Researcher: A tyrosine sits on a loop of our target, an orphan protein, among several acidic side chains. We start from a 92-residue minibinder.

Target: MSYPKIIIYNEEIEIAHQQSDVDCFLYGISEHEQKNVRVLEESGTYHTLLGKACQPLSADELGVYVKHYLANEGQCCLSKIQQLSPQQAFDLLAIN

Starting binder: GPRELTPEERRRRDIYRSARNEARRLERAKEQGGSLRDFVNMLEEKSRNKELLYIFREELEERGVDPDAPEAADIAIEVLEELSERYRPPPQ

This is the structural model for those sequences.
């Protein structure tokens, strides 16, 4: 079991530090729609909840989702977030 | 700026993040026909932020919310949004 990991569904993105974080994130997402959840590992690899490799987010997409998340937290000076690598996303979500 | 939050600042940020996230999750669950009762049961079982859960439940009790009532989820979403605003970090 590898934590932390980043969980992504549509435009929602969160860092999970343990399984209960994942369970909370999945609440209200139907079994059918859970197939569209992506998991980003610290290694930079993406997989489904069942562990099958899946299409990564582009650096642009990852930047947009993290920027949206941080804007909801009232962070300022977000205009510089244009593209993010997986490691940068982990750094921003774990600290901010 | 530096990320060295005091323990109290970290506690408040964690409550803020939990409240905001749970408001979105409850809104999503409501769209799927989920009840406030089932949502609260999920939080009791799974949530790591016990302090938010305690505050949230106290607010619902204070308002006399029936978790099976048709309006319960809407009221609870408002409570969670109010809690997130209460704990929102000050701007930089």
């Amino acid at each position: 079991m590898s934590y932390p990991k980043i969980i992504i569904y549509n435009e929602e993105i969160e860092i999970a530090h343990q399984q209960s974080d994942v369970d909370c994130f999945l609440y209200g997402i139907s079994e059918h729609e859970q197939k569209n959840v992506r998991v980003l590992e610290e290694s930079g690899t993406y997989h489904t909840l069942l562990g099958k490799a899946c299409q990564p987010l582009s650096a642009d997409e990852l930047g947009v989702y993290v920027k949206h998340y941080l804007a909801n937290e009232g962070q300022c000076c977000l205009s510089k977030i244009q593209q993010l690598s997986p490691q940068q996303a982990f750094d921003l979500l774990a600290i901010n | 700026g530096p990320r060295e939050l005091t323990p109290e600042e970290r506690r408040r940020r964690d409550i803020y993040r939990s409240a905001r996230n749970e408001a979105r999750r409850l809104e999503r669950a409501k769209e799927q026909g989920g009840s406030l009762r089932d949502f609260v049961n999920m939080l009791e079982e799974k949530s790591r932020n016990k302090e938010l859960l305690y505050i949230f439940r106290e607010e619902l009790e204070e308002r006399g919310v029936d978790p099976d009532a048709p309006e319960a989820a809407d009221i609870a979403i408002e409570v969670l949004e109010e809690l997130s605003e209460r704990y929102r970090p000050p701007p930089q």

Modeller: That tyrosine is the target's Y27. The binder's first two helices meet it, and arginines along the first reach the target's glutamates. All structures and binding outcomes here are predictions, with no affinity measurements behind them.

Researcher: Classify the binder change R to H at position 48: predicted to enhance affinity, reduce it, or neither?

Modeller: Reduce it. From a binder loop, R48 lies against target Q18 and forms a salt bridge with D21. Histidine is shorter and mostly uncharged, so it probably cannot keep that pairing. The mutant has no reliable placement on the target.

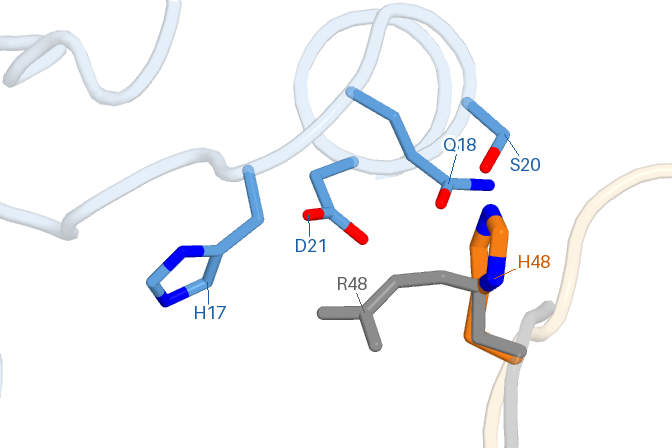
R to H at position 48 near target Q18 and D21, with the old side chain gray, the new one orange and target residues blue. Dashes in these pictures mark polar contacts in a single prediction; only those that persist from model to model count as bonds in the text.

Researcher: Predicted gain, loss or no change from A to S at position 29?

Modeller: Loss. A29, in the first helix, rests against target Y27. With serine the binding mode is uncertain; perhaps a hydroxyl is unwelcome beside the ring.

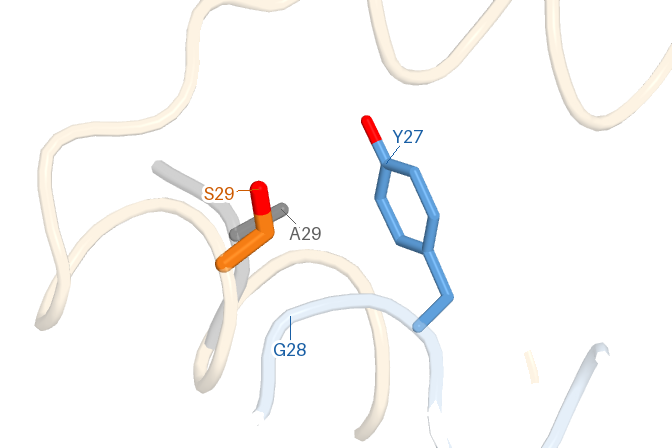
A to S at position 29, with target Y27 and G28.

Researcher: Would R to H at position 17 be preferred over the running best?

Modeller: No, the running best is predicted to bind better. R17, in the first helix, pairs with target E73 and hydrogen-bonds to the backbone of N96. Histidine likely lacks the reach and charge for this, and no dependable pose emerges.

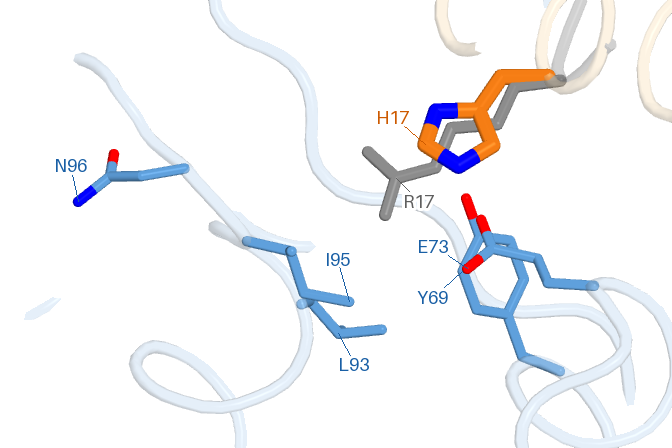
R to H at position 17, with target Y69, E73 and N96.

Researcher: Take R to S at position 3, R to N at 17 and R to Q at 20 together. Better, worse or the same?

Modeller: Worse in the prediction, with the docking unresolved. Binder R3 has no lasting contact, but R17 and R20 both form salt bridges with target E73. Neutral amides cannot replace that charge, a plausible cause, though the changes are not separated.

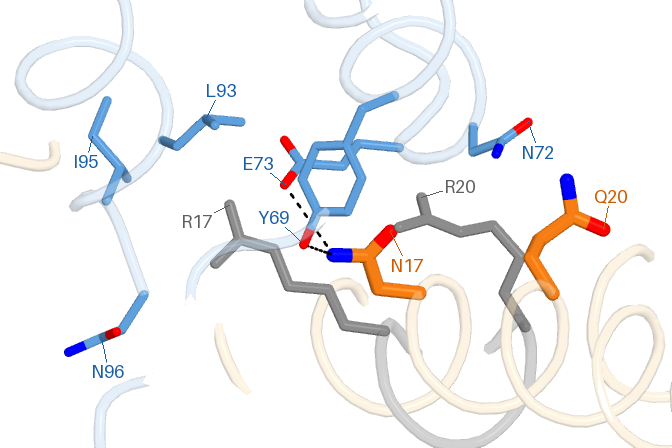
R to N at position 17 and R to Q at 20, with target N72, E73 and N96.

Researcher: Does Q to M at position 92 weaken or strengthen predicted binding?

Modeller: Neither; it holds about steady. The binder's terminal Q92 leans on target C76, which methionine only grazes, while binder R24 picks up contact with target E12. The tail contact seems to matter little. We keep the starting design.

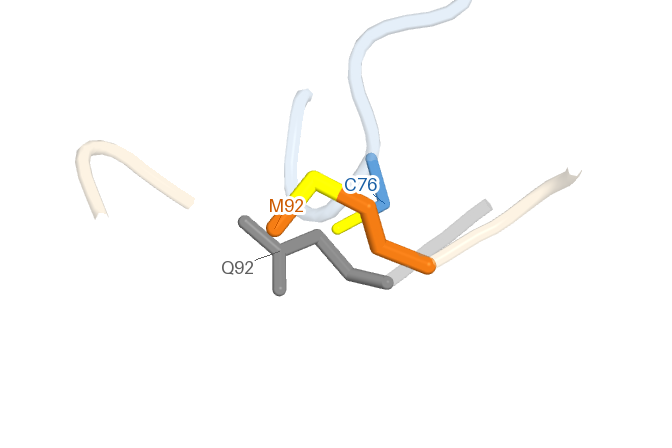
Q to M at position 92, with target C76.

Researcher: Do R to K at position 3, E to P at 4 and Y to K at 54 together enhance predicted affinity?

Modeller: Yes, and this mutant becomes the running best. Positions 3 and 4 lie in the opening loop and 54 in the third helix, none in regular contact with the target before or after. Binder R24 now lies against target E12, and R48 loses its close fit against D21 but keeps the salt bridge. These contacts don't explain the gain, and no single change can be credited.

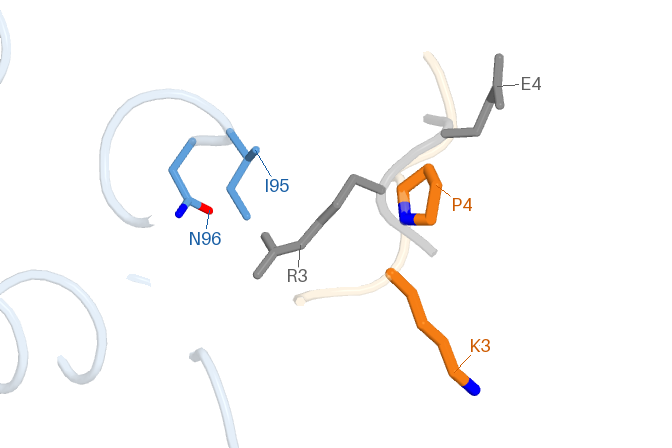
R to K at position 3 and E to P at 4, with target I95 and N96.

Researcher: How would you classify the predicted effect of R to M at position 24?

Modeller: Affinity-reducing. In the running best, R24 on the first helix lies along target E12 and forms a salt bridge with it. Methionine keeps the touch without the bridge, suggesting that the charge is what counts.

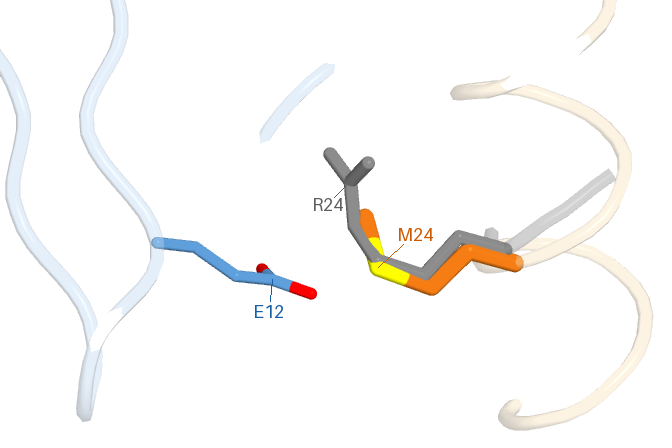
R to M at position 24, with target E12.

Researcher: Gain, loss or no change from S to D at position 18?

Modeller: A large predicted gain, and we carry it forward. Neither side chain at this first-helix position holds a target contact, so the effect is presumably indirect. Binder R20 trades its salt bridge with target E73 for a hydrogen bond to N72, and binder Q32 bonds to the backbone of target G28. Binder R17 goes from hydrogen-bonding with target Y69 to resting against it, and Y16 loses its bond to the N72 backbone. Why aspartate brings this about is unclear.

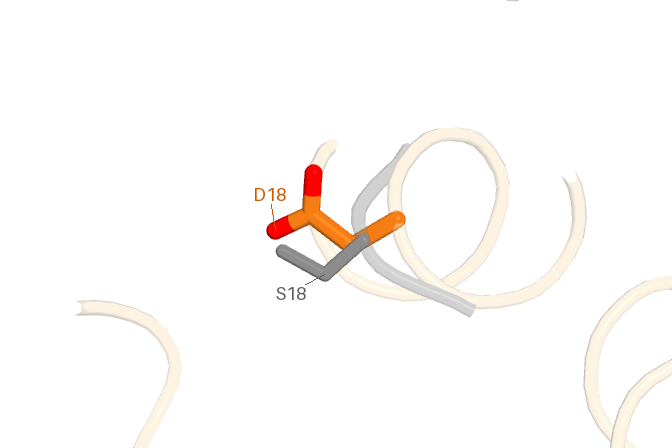
S to D at position 18, with no target residue close enough to be drawn.

Researcher: Would A to M at position 29 be preferred for engaging the target?

Modeller: No, the running best is predicted to bind far better. Alanine's methyl group meets target Y27, whereas the methionine mutant finds no convincing pose. Taken with serine, this suggests a tight spot suited to something small and nonpolar.

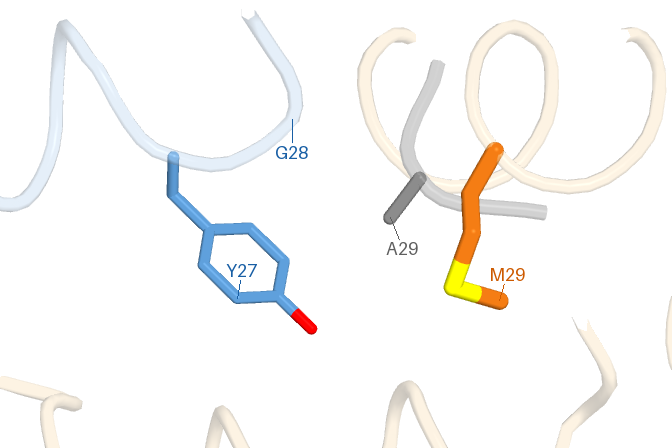
A to M at position 29, with target Y27 and G28.

Researcher: Is Y to H at position 16 better, worse or the same for predicted binding?

Modeller: About the same, so tyrosine stays. Y16, in the first helix, lies against target E73; histidine instead hydrogen-bonds to the backbone of N72. Binder P89 also loses touch with target G74. The exchange appears to be roughly even.

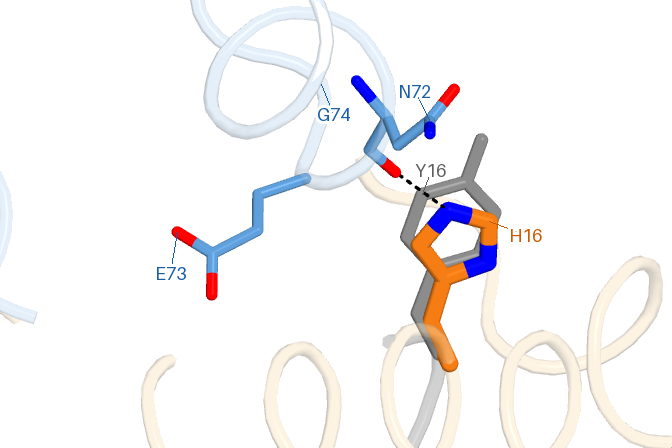
Y to H at position 16, with target N72, E73 and G74.

Researcher: Do R to L at position 24, R to E at 28 and F to Y at 39 together weaken or strengthen binding?

Modeller: They weaken predicted binding greatly, leaving no trustworthy pose. Binder R24 and R28 both pair with target E12, while F39, in the second helix, meets Y27 through contact and a backbone hydrogen bond. Removing both positive charges and putting an acid near E12 could well cause repulsion, but each change's share is unknown.

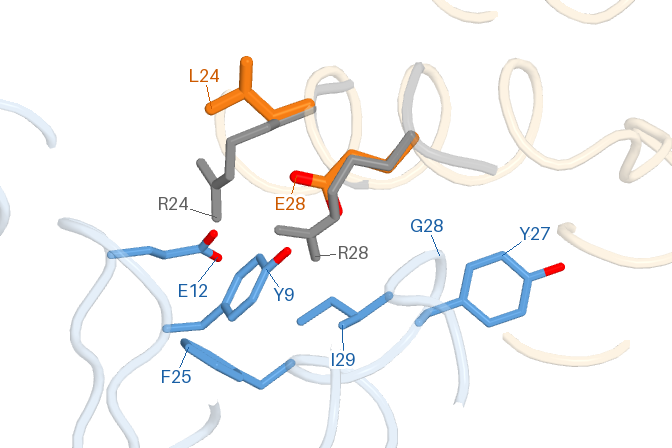
R to E at position 28 and R to L at 24, with target E12, F25 and Y27.

Researcher: Does the mutant with R to E at position 10, R to S at 20 and R to K at 48 show enhanced predicted affinity?

Modeller: No, sharply diminished, and its placement is uncertain. Binder R10 only brushes target N96, R20 hydrogen-bonds with N72, and R48 pairs with D21. Serine may fall short of N72, and glutamate adds negative charge near an acidic surface. Lysine keeps the charge at 48, but cannot be judged alone here.

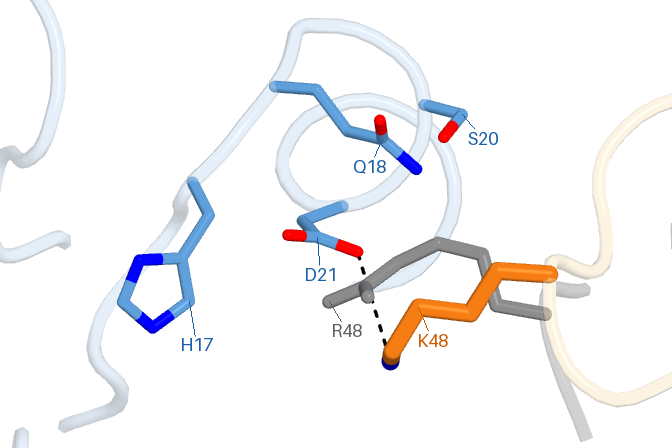
R to K at position 48, with target Q18, S20 and D21.

Researcher: Classify R to E at position 13, Y to E at 16 and R to Q at 25, made together.

Modeller: Strongly affinity-reducing in the prediction, with no settled binding mode. Binder R13 pairs with target E73 and bonds to N96, Y16 touches E73, and R25 pairs with E14. The new glutamates probably repel E73, and glutamine cannot form a salt bridge. Any of these could contribute.

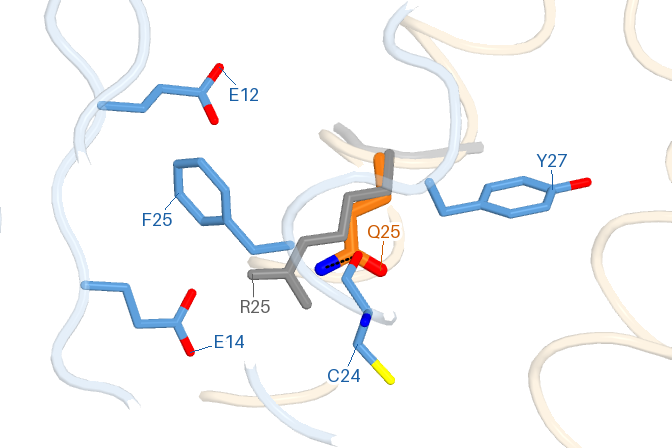
R to Q at position 25, with target E14, C24 and Y27.

Researcher: Gain, loss or no change from S to P at position 47?

Modeller: A large predicted loss, and the pose becomes unreliable. S47 makes only glancing contact with target C24, which hardly explains it. Proline restricts the backbone, so it may distort the loop between binder K46 and R48, which pair with target D23 and D21.

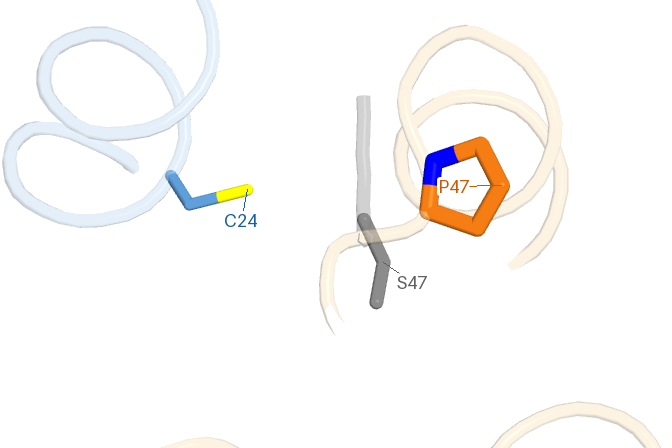
S to P at position 47, with target C24.

Researcher: Would R to L at position 25 be preferred over the running best?

Modeller: No, it is expected to bind far worse and has no clear docking position. From the first helix, R25 forms a salt bridge with target E14 and hydrogen-bonds to the backbone of C24. Leucine's side chain can do neither. Glutamine was also in a losing mutant, consistent with a need for length and charge.

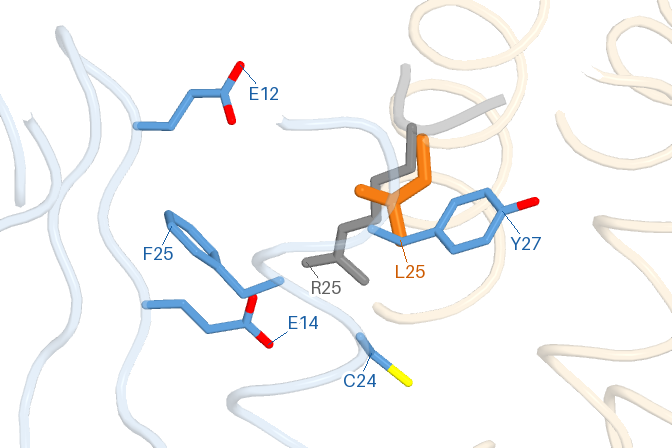
R to L at position 25, with target E14, C24 and F25.

Researcher: Is R to A at position 28 better, worse or the same for predicted binding?

Modeller: Far worse. R28, in the first helix, pairs with target E12, hydrogen-bonds to the backbones of F25 and Y27, and lies across G28 and I29. Alanine offers neither the charge nor the hydrogen-bond donors, which probably explains why no credible pose remains.

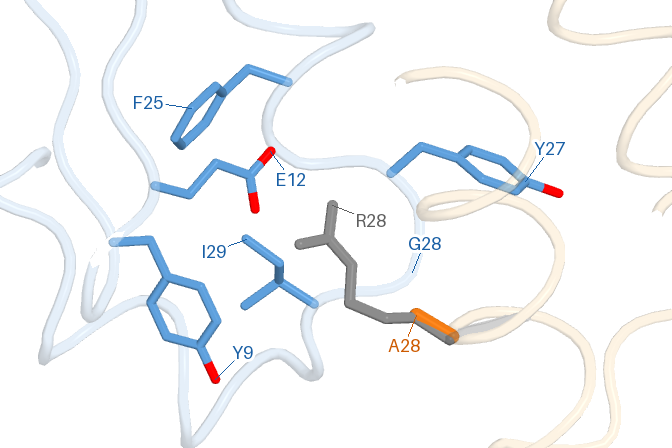
R to A at position 28, with target E12, F25, Y27, G28 and I29.

Researcher: Does M to F at position 42 weaken or strengthen predicted binding?

Modeller: It strengthens it, giving a new running best. M42, in the second helix, touches target C24 and Y27. Phenylalanine keeps both and extends to D23, so its broad ring seems to cover this patch more fully. Elsewhere, binder N21 gains a hydrogen bond to target E14, and P89 loses contact with G74.

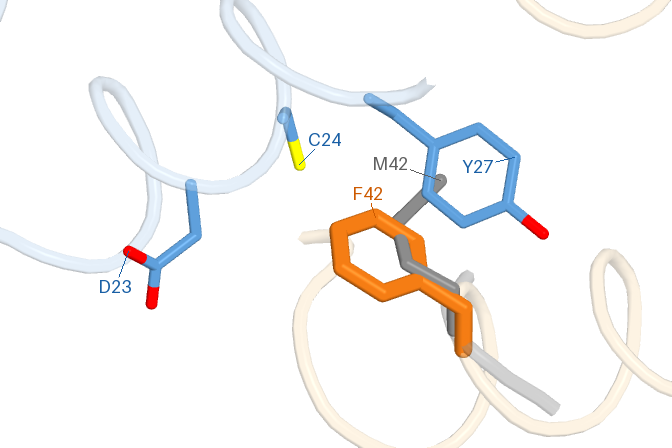
M to F at position 42, with target D23, C24 and Y27.

Researcher: Does R to T at position 48 enhance predicted affinity?

Modeller: No, it diminishes it. Threonine only skims target Q18, S20 and D21, and the salt bridge with D21 disappears, although binder R13 gains contact with target N96. Like histidine, it seems to lack the necessary reach and charge.

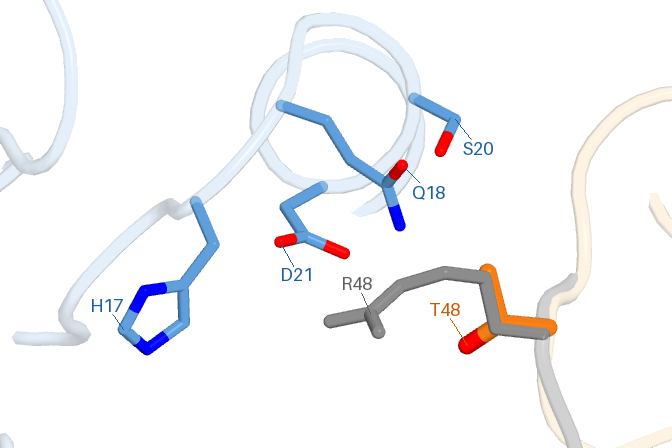
R to T at position 48, with target Q18, S20 and D21.

Researcher: Which design comes out best overall?

Modeller: The one carrying K3, P4, D18, F42 and K54. It is predicted to bind far better than the start, with a confidently modelled interface.

Final binder: GPKPLTPEERRRRDIYRDARNEARRLERAKEQGGSLRDFVNFLEEKSRNKELLKIFREELEERGVDPDAPEAADIAIEVLEELSERYRPPPQ

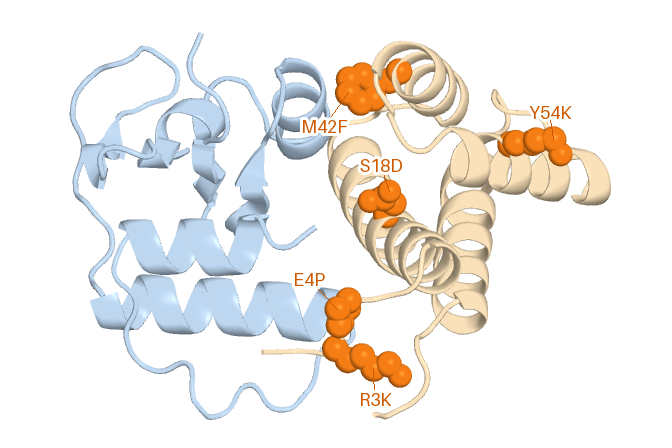
The final complex, with the target pale blue, the binder pale orange and the side chains that differ from the start as orange spheres.

Researcher: What does this target want from a binder?

Modeller: The predictions favor long, positive side chains facing its acids: binder R24 and R28 at target E12, R25 at E14, R17 at E73, and R48 at D21. Binder R13, R20 and K46 also engage target E73, N72 and D23 respectively, though their individual worth is untested.

Around target Y27 they favor nonpolar contact, with a small alanine at binder position 29 and phenylalanine at 42, alongside F39. Away from the contacts, they favor aspartate at 18 and the combination of K3, P4 and K54. Position 16 tolerates histidine, and 92 methionine.

They argue against shortening or neutralizing the arginines that pair with acids, adding bulk or polarity at 29, placing proline at 47, and probably against facing the target's glutamates with more acid.